# An antibody Fv against a phospholipid transport protein from Atopomonas

Our target was the phospholipid transport system transporter-binding protein from Atopomonas: MAAASLQGSLLKLSGVLDHRSVVAVRQEAERLLRDAGQAVVVDCSGVEKSNSVGLSLLLVLKRAAAARQQTLRIQGLPHDLQQMAQVTELTELLV

Our starting binder was an antibody Fv: VH: EVQLVESGGGLIQPGGSLRLSCAASGLTISDAATSWVRQAPGKGLEWVSVLFDNGSTYYAGSVKGRFTISRDNSKNTLYLQMNSLRAEDTAVYYCARRLPRERSAVWGQGTTVTVSS VL: DIQMTQSPSSLSASVGDRVTITCRASQSVQIFLNWYQQKPGKAPKLLIYAADLLASGVPSRFSGSGSGTDFTLTISSLQPEDFATYYCQQIDSNAQRTFGPGTKVDIK

The predicted pose of the binder on its target:
């Protein structure tokens, strides 16, 4: 099952991020972001499989962090999402 | 200083072949994806092809099998080989690339291909 | 292949007007949609990428919104330099990059 959890300012995403899971994960991640510090790291190393919906989620989280004057960096991006970012020419948004 | 310059357009009869060039300066052609986009006279933009930094190529259905995208890294140049040309291929041909770190894109000035009897 | 439509095909507006242009995809493209501006005799210029992100140097009067199949470009207060043709472009996972047919914005 896909999940989001927060440890300090490390927001961990895990499981399969797809159309079935993304609504719940987004809601939880946005809620957790309110409790994170000014410099947030989203760690995707626990993401087992994802698609374009997962990339959209990451961009939504970047927007939410920016609206709260938080910086957000992404790490541990799995191959599926790296490939999607290349195809859509959005790789600069995932750093 | 970043620039893309297309060349190689001209007048050609149906069934003919033509090779377009897109010379890059201020950027390295093999570092990111670069596309060909065309625009028929008085019409909208039509994507034609893309070549990715890893060498993968993709084509619009209207040109697949007739057009081939390639590059020569030593000349920092992208190519479009166009075979079996049709009247419908008449257009201005642009090469274009995203510059992700600059949150921008660069387009060339275009080169005109006219396919006419 | 994904089909793209735009509405309206053309419009006339005055300086200072709020202008809204819509783009629809035949199937979901999530947020992977760009907007371009093109003036006669010129190459297109990128305005918006990823549905709502402004390209470098683009004035804040331009904004994009939408996801899935329906997208909007808004010009909050039209300026003389904004009279042009506007194109949306989808970028999907198959590396296809279909443009919409364009919306021409003319001076009234």
């Amino acid at each position: 099952m896909a999940a989001a959890s927060l440890q300090g300012s490390l927001l961990k995403l895990s499981g399969v991020l797809d159309h079935r899971s993304v609504v719940a994960v987004r809601q939880e991640a946005e809620r957790l972001l309110r409790d994170a510090g000014q410099a947030v790291v989203v760690d995707c190393s626990g993401v087992e499989k994802s698609n374009s919906v997962g990339l959209s989620l990451l961009l939504v989280l970047k927007r939410a962090a920016a609206a709260r004057q938080q910086t957000l960096r992404i790490q541990g991006l799995p191959h599926d999402l790296q490939q999607m970012a290349q195809v859509t020419e959005l790789t600069e948004l995932l750093v | 200083e970043v620039q893309l310059v297309e060349s190689g357009g001209g007048l050609i009869q149906p069934g003919g072949s033509l090779r377009l060039s897109c010379a890059a300066s201020g950027l390295t052609i093999s570092d990111a994806a670069t596309s060909w986009v065309r625009q028929a006279p008085g019409k909208g933009l039509e994507w034609v092809s893309v070549l990715f930094d890893n060498g993968s190529t993709y084509y619009a259905g209207s040109v697949k099998g007739r057009f081939t995208i390639s590059r020569d890294n030593s000349k920092n140049t992208l190519y479009l080989q166009m075979n079996s040309l049709r009247a419908e291929d008449t257009a201005v041909y642009y090469c274009a690339r995203r510059l992700p770190r600059e949150r921008s894109a660069v387009w060339g000035q275009g080169t005109t291909v006219t396919v006419s009897s | 292949d994904i089909q793209m439509t735009q509405s309206p095909s053309s419009l006339s507006a005055s300086v200072g007007d709020r202008v809204t242009i819509t783009c629809r995809a035949s199937q979901s493209v999530q947020i992977f949609l760009n907007w371009y501006q093109q003036k006669p005799g010129k190459a297109p210029k990128l305005l918006i990428y990823a549905a709502d992100l402004l390209a470098s140097g683009v004035p804040s009067r331009f904004s994009g919104s939408g996801s899935g199949t329906d997208f909007t470009l808004t010009i909050s207060s039209l300026q003389p330099e904004d009279f042009a043709t506007y194109y949306c472009q989808q970028i999907d996972s198959n590396a296809q990059r279909t443009f919409g047919p364009g919306t021409k914005v003319d001076i009234k």

The site was mostly helical. On the target, Ser52, Val53, Ser56 and Leu59 led up to the positively charged Arg63, while a second stretch ran from Met84, Val87 and Thr88 through a loop bearing Glu89 and Leu90 to Glu92.

I'll mark binder residues HC for heavy chain and LC for light chain, numbered sequentially along each chain rather than by an antibody scheme. Every structure and outcome here was computed, and none was measured. Each round was compared with the best design up to that point, which I'll call the parent sequence.

## The CDR3 arginines and nearby aromatics

Round 1 changed LC tyrosine 49 to leucine, in the framework, and LC arginine 97 to isoleucine, in CDR-L3. The complex was predicted to be looser than with the parent sequence. Both edits put plain hydrocarbon where a polar group had been. But neither this variant nor the starting design could be placed reliably on the target, so I can't point to a lost contact.

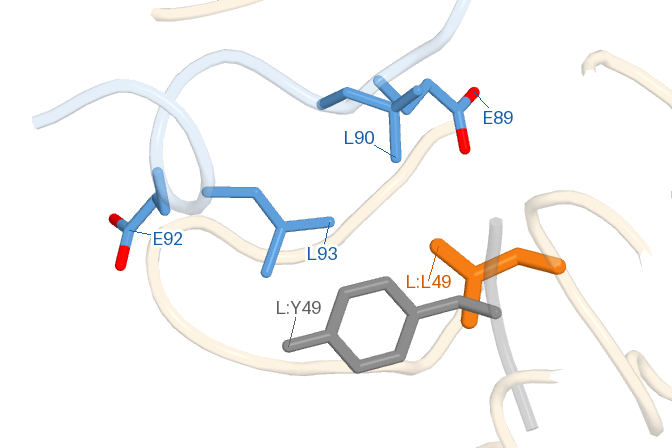
LC tyrosine 49 to leucine, with the old side chain gray, the new one orange, and target Glu89, Leu90, Glu92 and Leu93 blue. Each close-up shows one of several predicted models, with close polar atoms joined by dashes; the description keeps to bonds found in a majority of the models.

Round 2 changed LC arginine 97 to asparagine. The predicted effect was that binding got weaker. Asparagine kept some polarity while giving up charge and reach, and the binder's placement stayed uncertain.

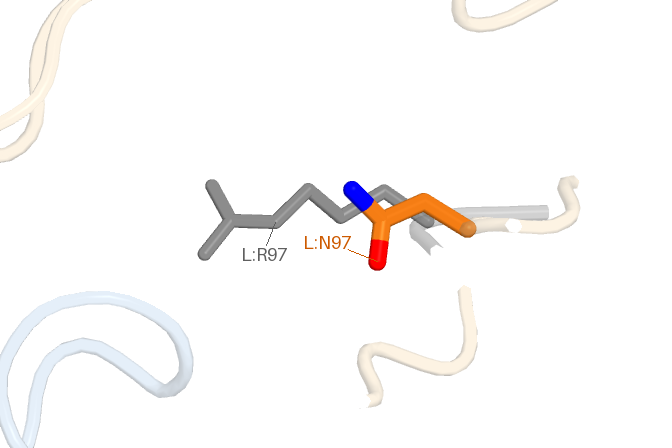
LC arginine 97 to asparagine, with the old binder overlaid on the new pose and no target residue near enough to draw.

Round 3 changed HC arginine 98 to glycine, in CDR-H3. The computed consequence was weakened binding. Glycine removed the side chain and may have made the loop more flexible, though there was no dependable structure to check that against.

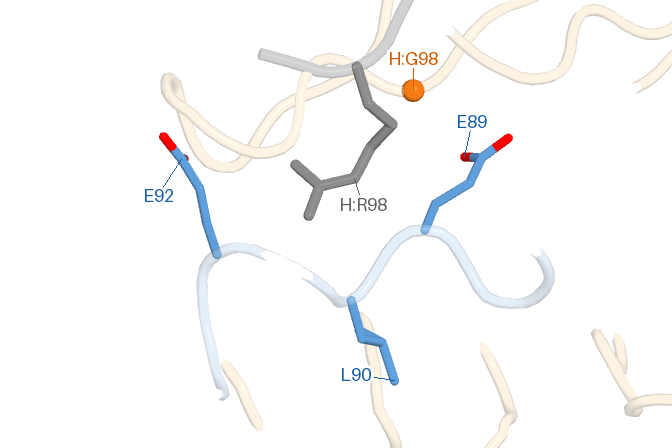
HC arginine 98 to glycine, with target Glu89, Leu90 and Glu92.

Round 4 changed LC arginine 97 to alanine. Against the parent sequence, the modelled binding outcome was a loss. This left just a methyl group at the position, and again no trustworthy contacts explained the result.

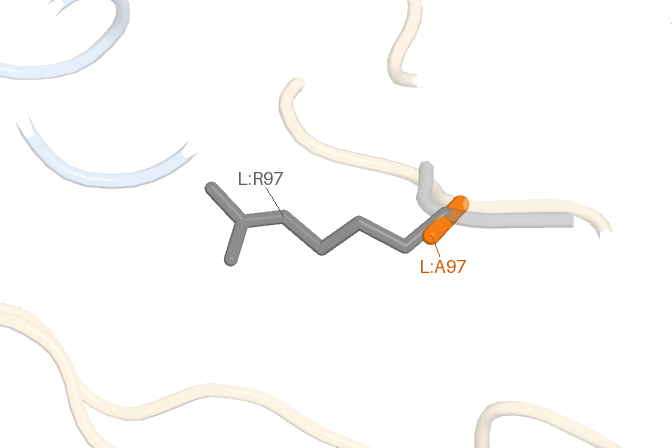
LC arginine 97 to alanine, with the old binder superposed on the new pose and no target residue within drawing range.

Round 5 changed HC phenylalanine 52 to glutamate, in CDR-H2, and LC phenylalanine 32 to leucine, in CDR-L1. The predicted grip on the target loosened. Two aromatic rings went at once and the docking remained unresolved, so neither edit could be singled out.

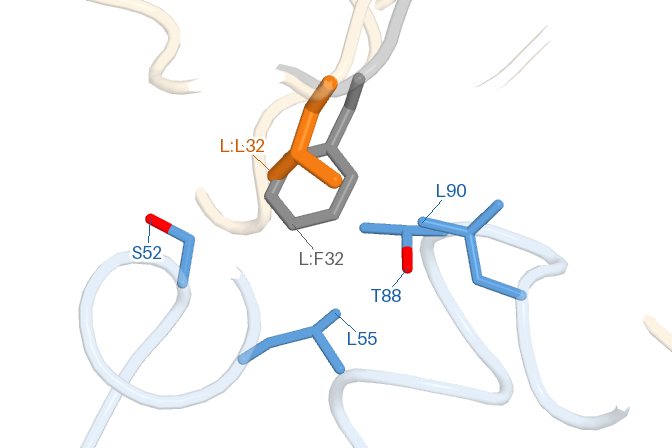
LC phenylalanine 32 to leucine, with target Ser52, Leu55, Thr88 and Leu90.

Round 6 changed HC arginine 98 to glutamate. The call was that predicted binding was down. Reversing the charge might have been unwelcome near the target's glutamates, but without a settled pose that was only a guess.

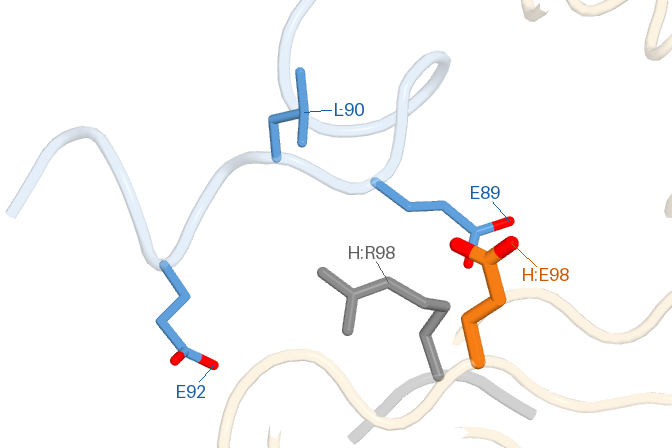
HC arginine 98 to glutamate, with target Glu89, Leu90 and Glu92.

Round 7 changed LC tyrosine 49 to aspartate. The modelled complex was looser than with the parent sequence. A short acid replaced a broad ring, and the geometry was too uncertain to say why that hurt. The starting design was still the parent sequence.

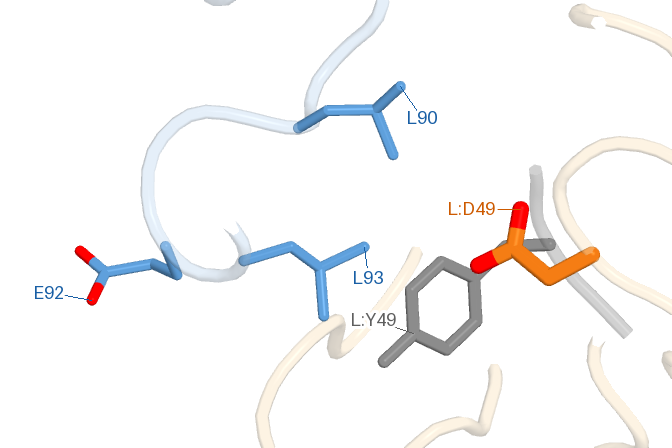
LC tyrosine 49 to aspartate, with target Leu90, Glu92 and Leu93.

## CDR-L1

Round 8 changed LC glutamine 30 to aspartate. The predicted effect was that binding got much stronger. Where there had been no reliable pose, we could now see LC Asp30 lying against target Ser52 and hydrogen bonding to it. That serine sat at the start of a helix, where a carboxylate is often welcome, so my reading is that the short acid helped anchor the light chain. This edit was carried forward.

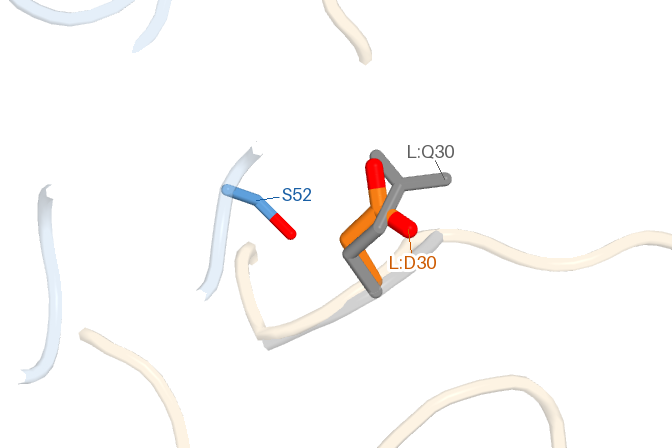
LC glutamine 30 to aspartate, with target Ser52 and the old binder overlaid on the new pose.

## CDR-H3 and CDR-L2

Round 9 changed HC proline 100 to phenylalanine, in CDR-H3. The computed consequence was weakened binding. Proline had only grazed target Thr91 and Glu92, and the larger ring did no more. Elsewhere, target Glu89 gained packing from LC Arg97 and lost it from HC Ala33. That exchange didn't clearly explain the result; perhaps proline's stiffness had helped shape the loop.

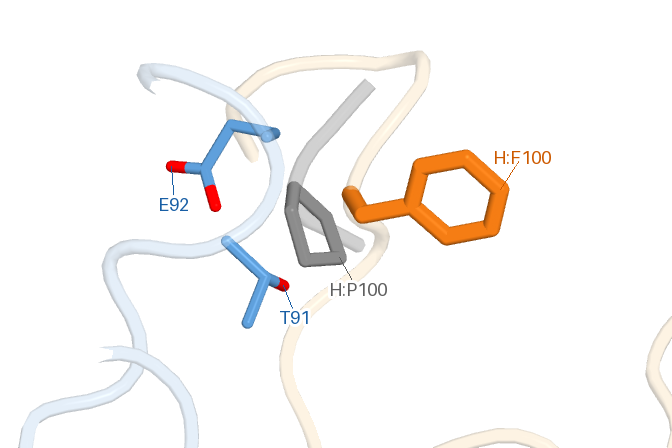
HC proline 100 to phenylalanine, with target Thr91 and Glu92 and the old binder superposed on the new pose.

Round 10 changed the neighboring HC arginine 101 to tyrosine. Against the parent sequence, the predicted binding outcome was a wash. Arginine had just brushed target Val95, and tyrosine found no lasting partner. This side chain apparently contributed little to the interface, and the arginine stayed.

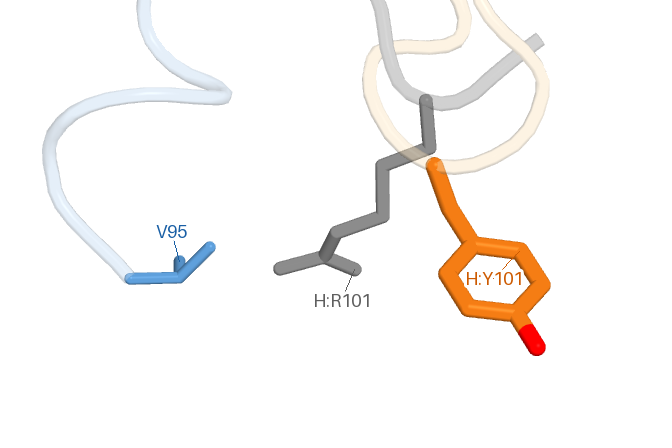
HC arginine 101 to tyrosine, with target Val95.

Round 11 changed HC arginine 103 to asparagine, in CDR-H3, and LC alanine 51 to phenylalanine, in CDR-L2. The modelled grip on the target tightened. HC Arg103 had held its positive charge close to target Arg63, whereas the neutral asparagine packed against that residue. LC Ala51 had made no consistent contact, and the phenylalanine lightly touched target Ser56.

Elsewhere, LC Ser93 settled against target Met84, and LC Tyr49 lost a hydrogen bond to target Glu92. Relief of charge repulsion is a plausible explanation, and so is the added ring, but this round couldn't separate them. Both edits were carried forward.

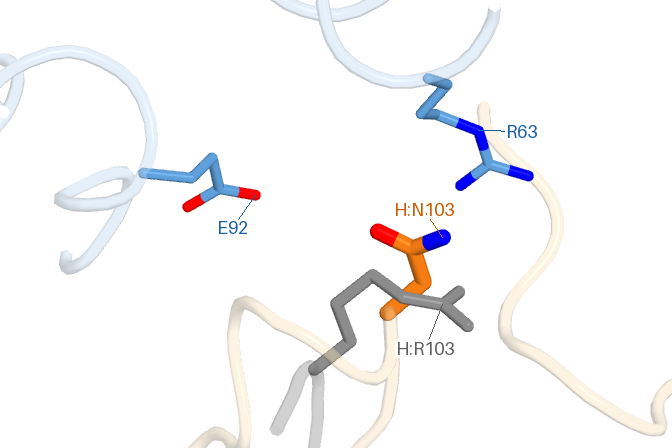
HC arginine 103 to asparagine, with target Arg63 and Glu92.

Round 12 changed LC leucine 54 to glutamate, in CDR-L2. The call was that predicted binding was flat. You might expect an acid near target Arg63 to form a salt bridge. Yet both residues hydrogen bonded to that arginine through their backbone, which probably explains why the side chain mattered so little. The leucine stayed.

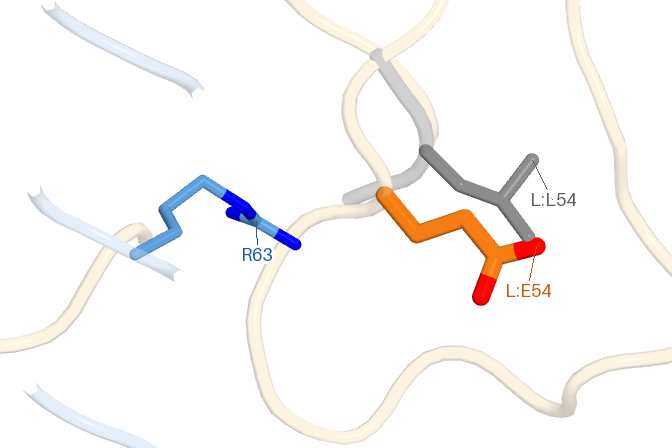
LC leucine 54 to glutamate, with target Arg63.

## The light-chain face along the helices

Round 13 changed LC aspartate 30 to tyrosine and LC tyrosine 49 to isoleucine. The complex was predicted to be looser than with the parent sequence. LC Tyr30 lay against target His19, Ser52 and Val53, but lacked the aspartate's hydrogen bond to Ser52. LC Ile49 gave up tyrosine's hydrogen bond to target Arg63 and only skimmed that residue, Leu90 and Leu93.

The binder also shifted. New packing joined HC Phe52 to target Gln86, LC Ile31 to target Leu59, and LC Ala50 to target Leu90. Meanwhile, HC Arg98 lost its salt bridge to target Glu92, HC Asn103 its packing with target Arg63, and LC Leu53 its packing with target Leu59. The new contacts seemingly couldn't repay the lost polar bonds, though either edit could have been responsible.

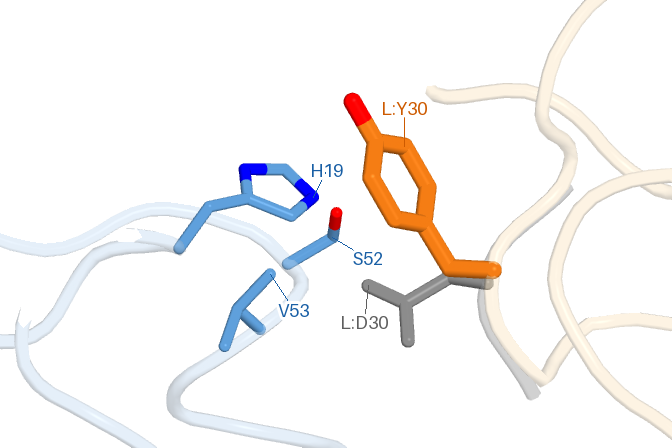
LC aspartate 30 to tyrosine, with target His19, Ser52 and Val53 and the old binder overlaid on the new pose.

Round 14 changed LC tyrosine 49 to histidine and, in CDR-L3, LC serine 93 to isoleucine. The predicted effect was that binding got weaker. The shorter histidine rested on target Leu93 instead of hydrogen bonding to Arg63. Serine had packed against target Met84, whereas isoleucine made only glancing contact with Met84, Val87 and Thr88.

The pose moved again. LC Asp52 gained a salt bridge to target Arg63, but packing disappeared between HC Arg98 and target Glu89, HC Asn103 and target Arg63, and LC Phe32 and target Met84. Tyrosine's reach may have been missed, though the paired edit left that unproven.

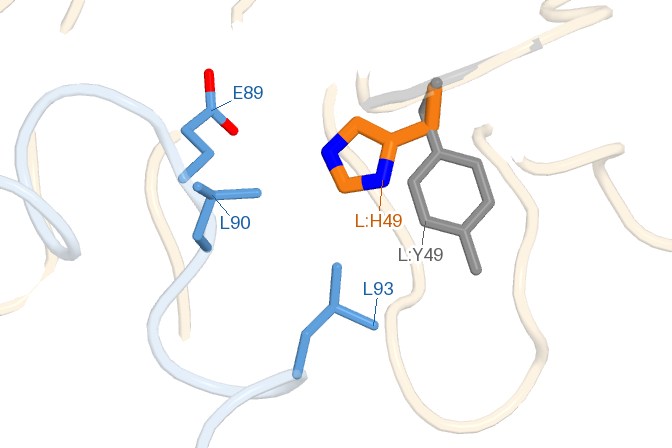
LC tyrosine 49 to histidine, with target Glu89, Leu90 and Leu93 and the old binder superposed on the new pose.

Round 15 changed LC phenylalanine 32 to leucine. The computed consequence was strengthened binding. Leucine kept the ring's packing against target Ser52, Thr88 and Leu90, while letting go of Leu55 and Met84. Packing was also lost between LC Ile31 and target Ser56, and between LC Ser93 and target Met84. But LC Asp30 now nestled against target Asn51 and Ser52 and hydrogen bonded to the serine's backbone.

I'd infer that the smaller side chain let CDR-L1 seat better. The same edit had been part of the losing pair in round 5, alongside an HC edit and on a different parent sequence. This time it was kept.

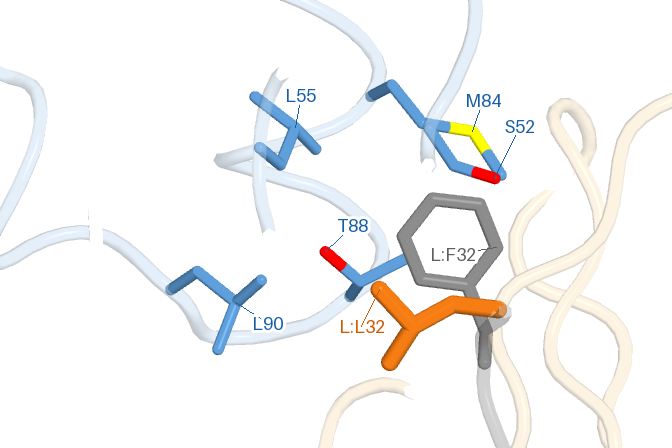
LC phenylalanine 32 to leucine, with target Ser52, Leu55, Met84, Thr88 and Leu90.

## The whole interface

The best design came from round 15. It combined LC glutamine 30 to aspartate, LC phenylalanine 32 to leucine, LC alanine 51 to phenylalanine and HC arginine 103 to asparagine. Its interface was modelled with confidence, and its predicted binding was far better than at the start.

Here is its sequence: VH: EVQLVESGGGLIQPGGSLRLSCAASGLTISDAATSWVRQAPGKGLEWVSVLFDNGSTYYAGSVKGRFTISRDNSKNTLYLQMNSLRAEDTAVYYCARRLPRENSAVWGQGTTVTVSS VL: DIQMTQSPSSLSASVGDRVTITCRASQSVDILLNWYQQKPGKAPKLLIYAFDLLASGVPSRFSGSGSGTDFTLTISSLQPEDFATYYCQQIDSNAQRTFGPGTKVDIK

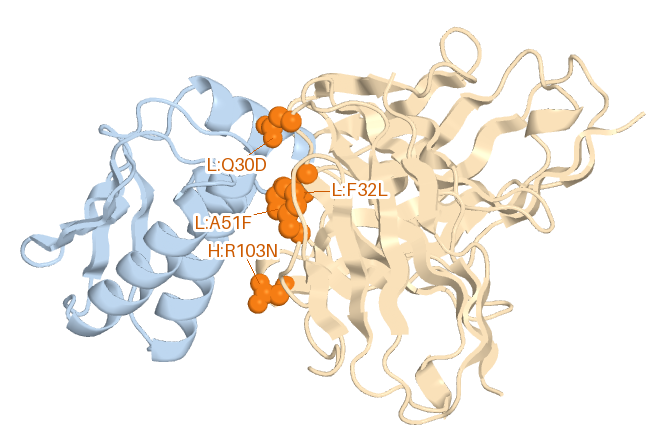
The whole final complex, with the target pale blue, the binder pale orange, and side chains that differ from the start as orange spheres.

So what did this target want? Around target Ser52, the predictions favored a short acidic hydrogen-bond acceptor, LC Asp30, supported by a medium-sized hydrophobic residue, LC Leu32. The ring of LC Phe51 ended up covering target Ser52, Val53 and Ser56, although its benefit was never tested alone.

Around target Arg63, they favored designs with the neutral HC Asn103 and the long, hydrogen-bonding LC Tyr49. At the acidic patch they favored arginines, with HC Arg98 forming a salt bridge to target Glu92 and LC Arg97 to target Glu89. Further support came from HC Phe52 against target Val87, LC Leu53 against target Leu59, and a salt bridge from LC Asp52 to target Arg26.

The predictions argued against replacing those two arginines or LC Tyr49, and against putting a bulky ring in place of HC Pro100. More tentatively, they favored keeping positive charge away from target Arg63, and preserving well-placed hydrogen bonds over trading them for extra packing.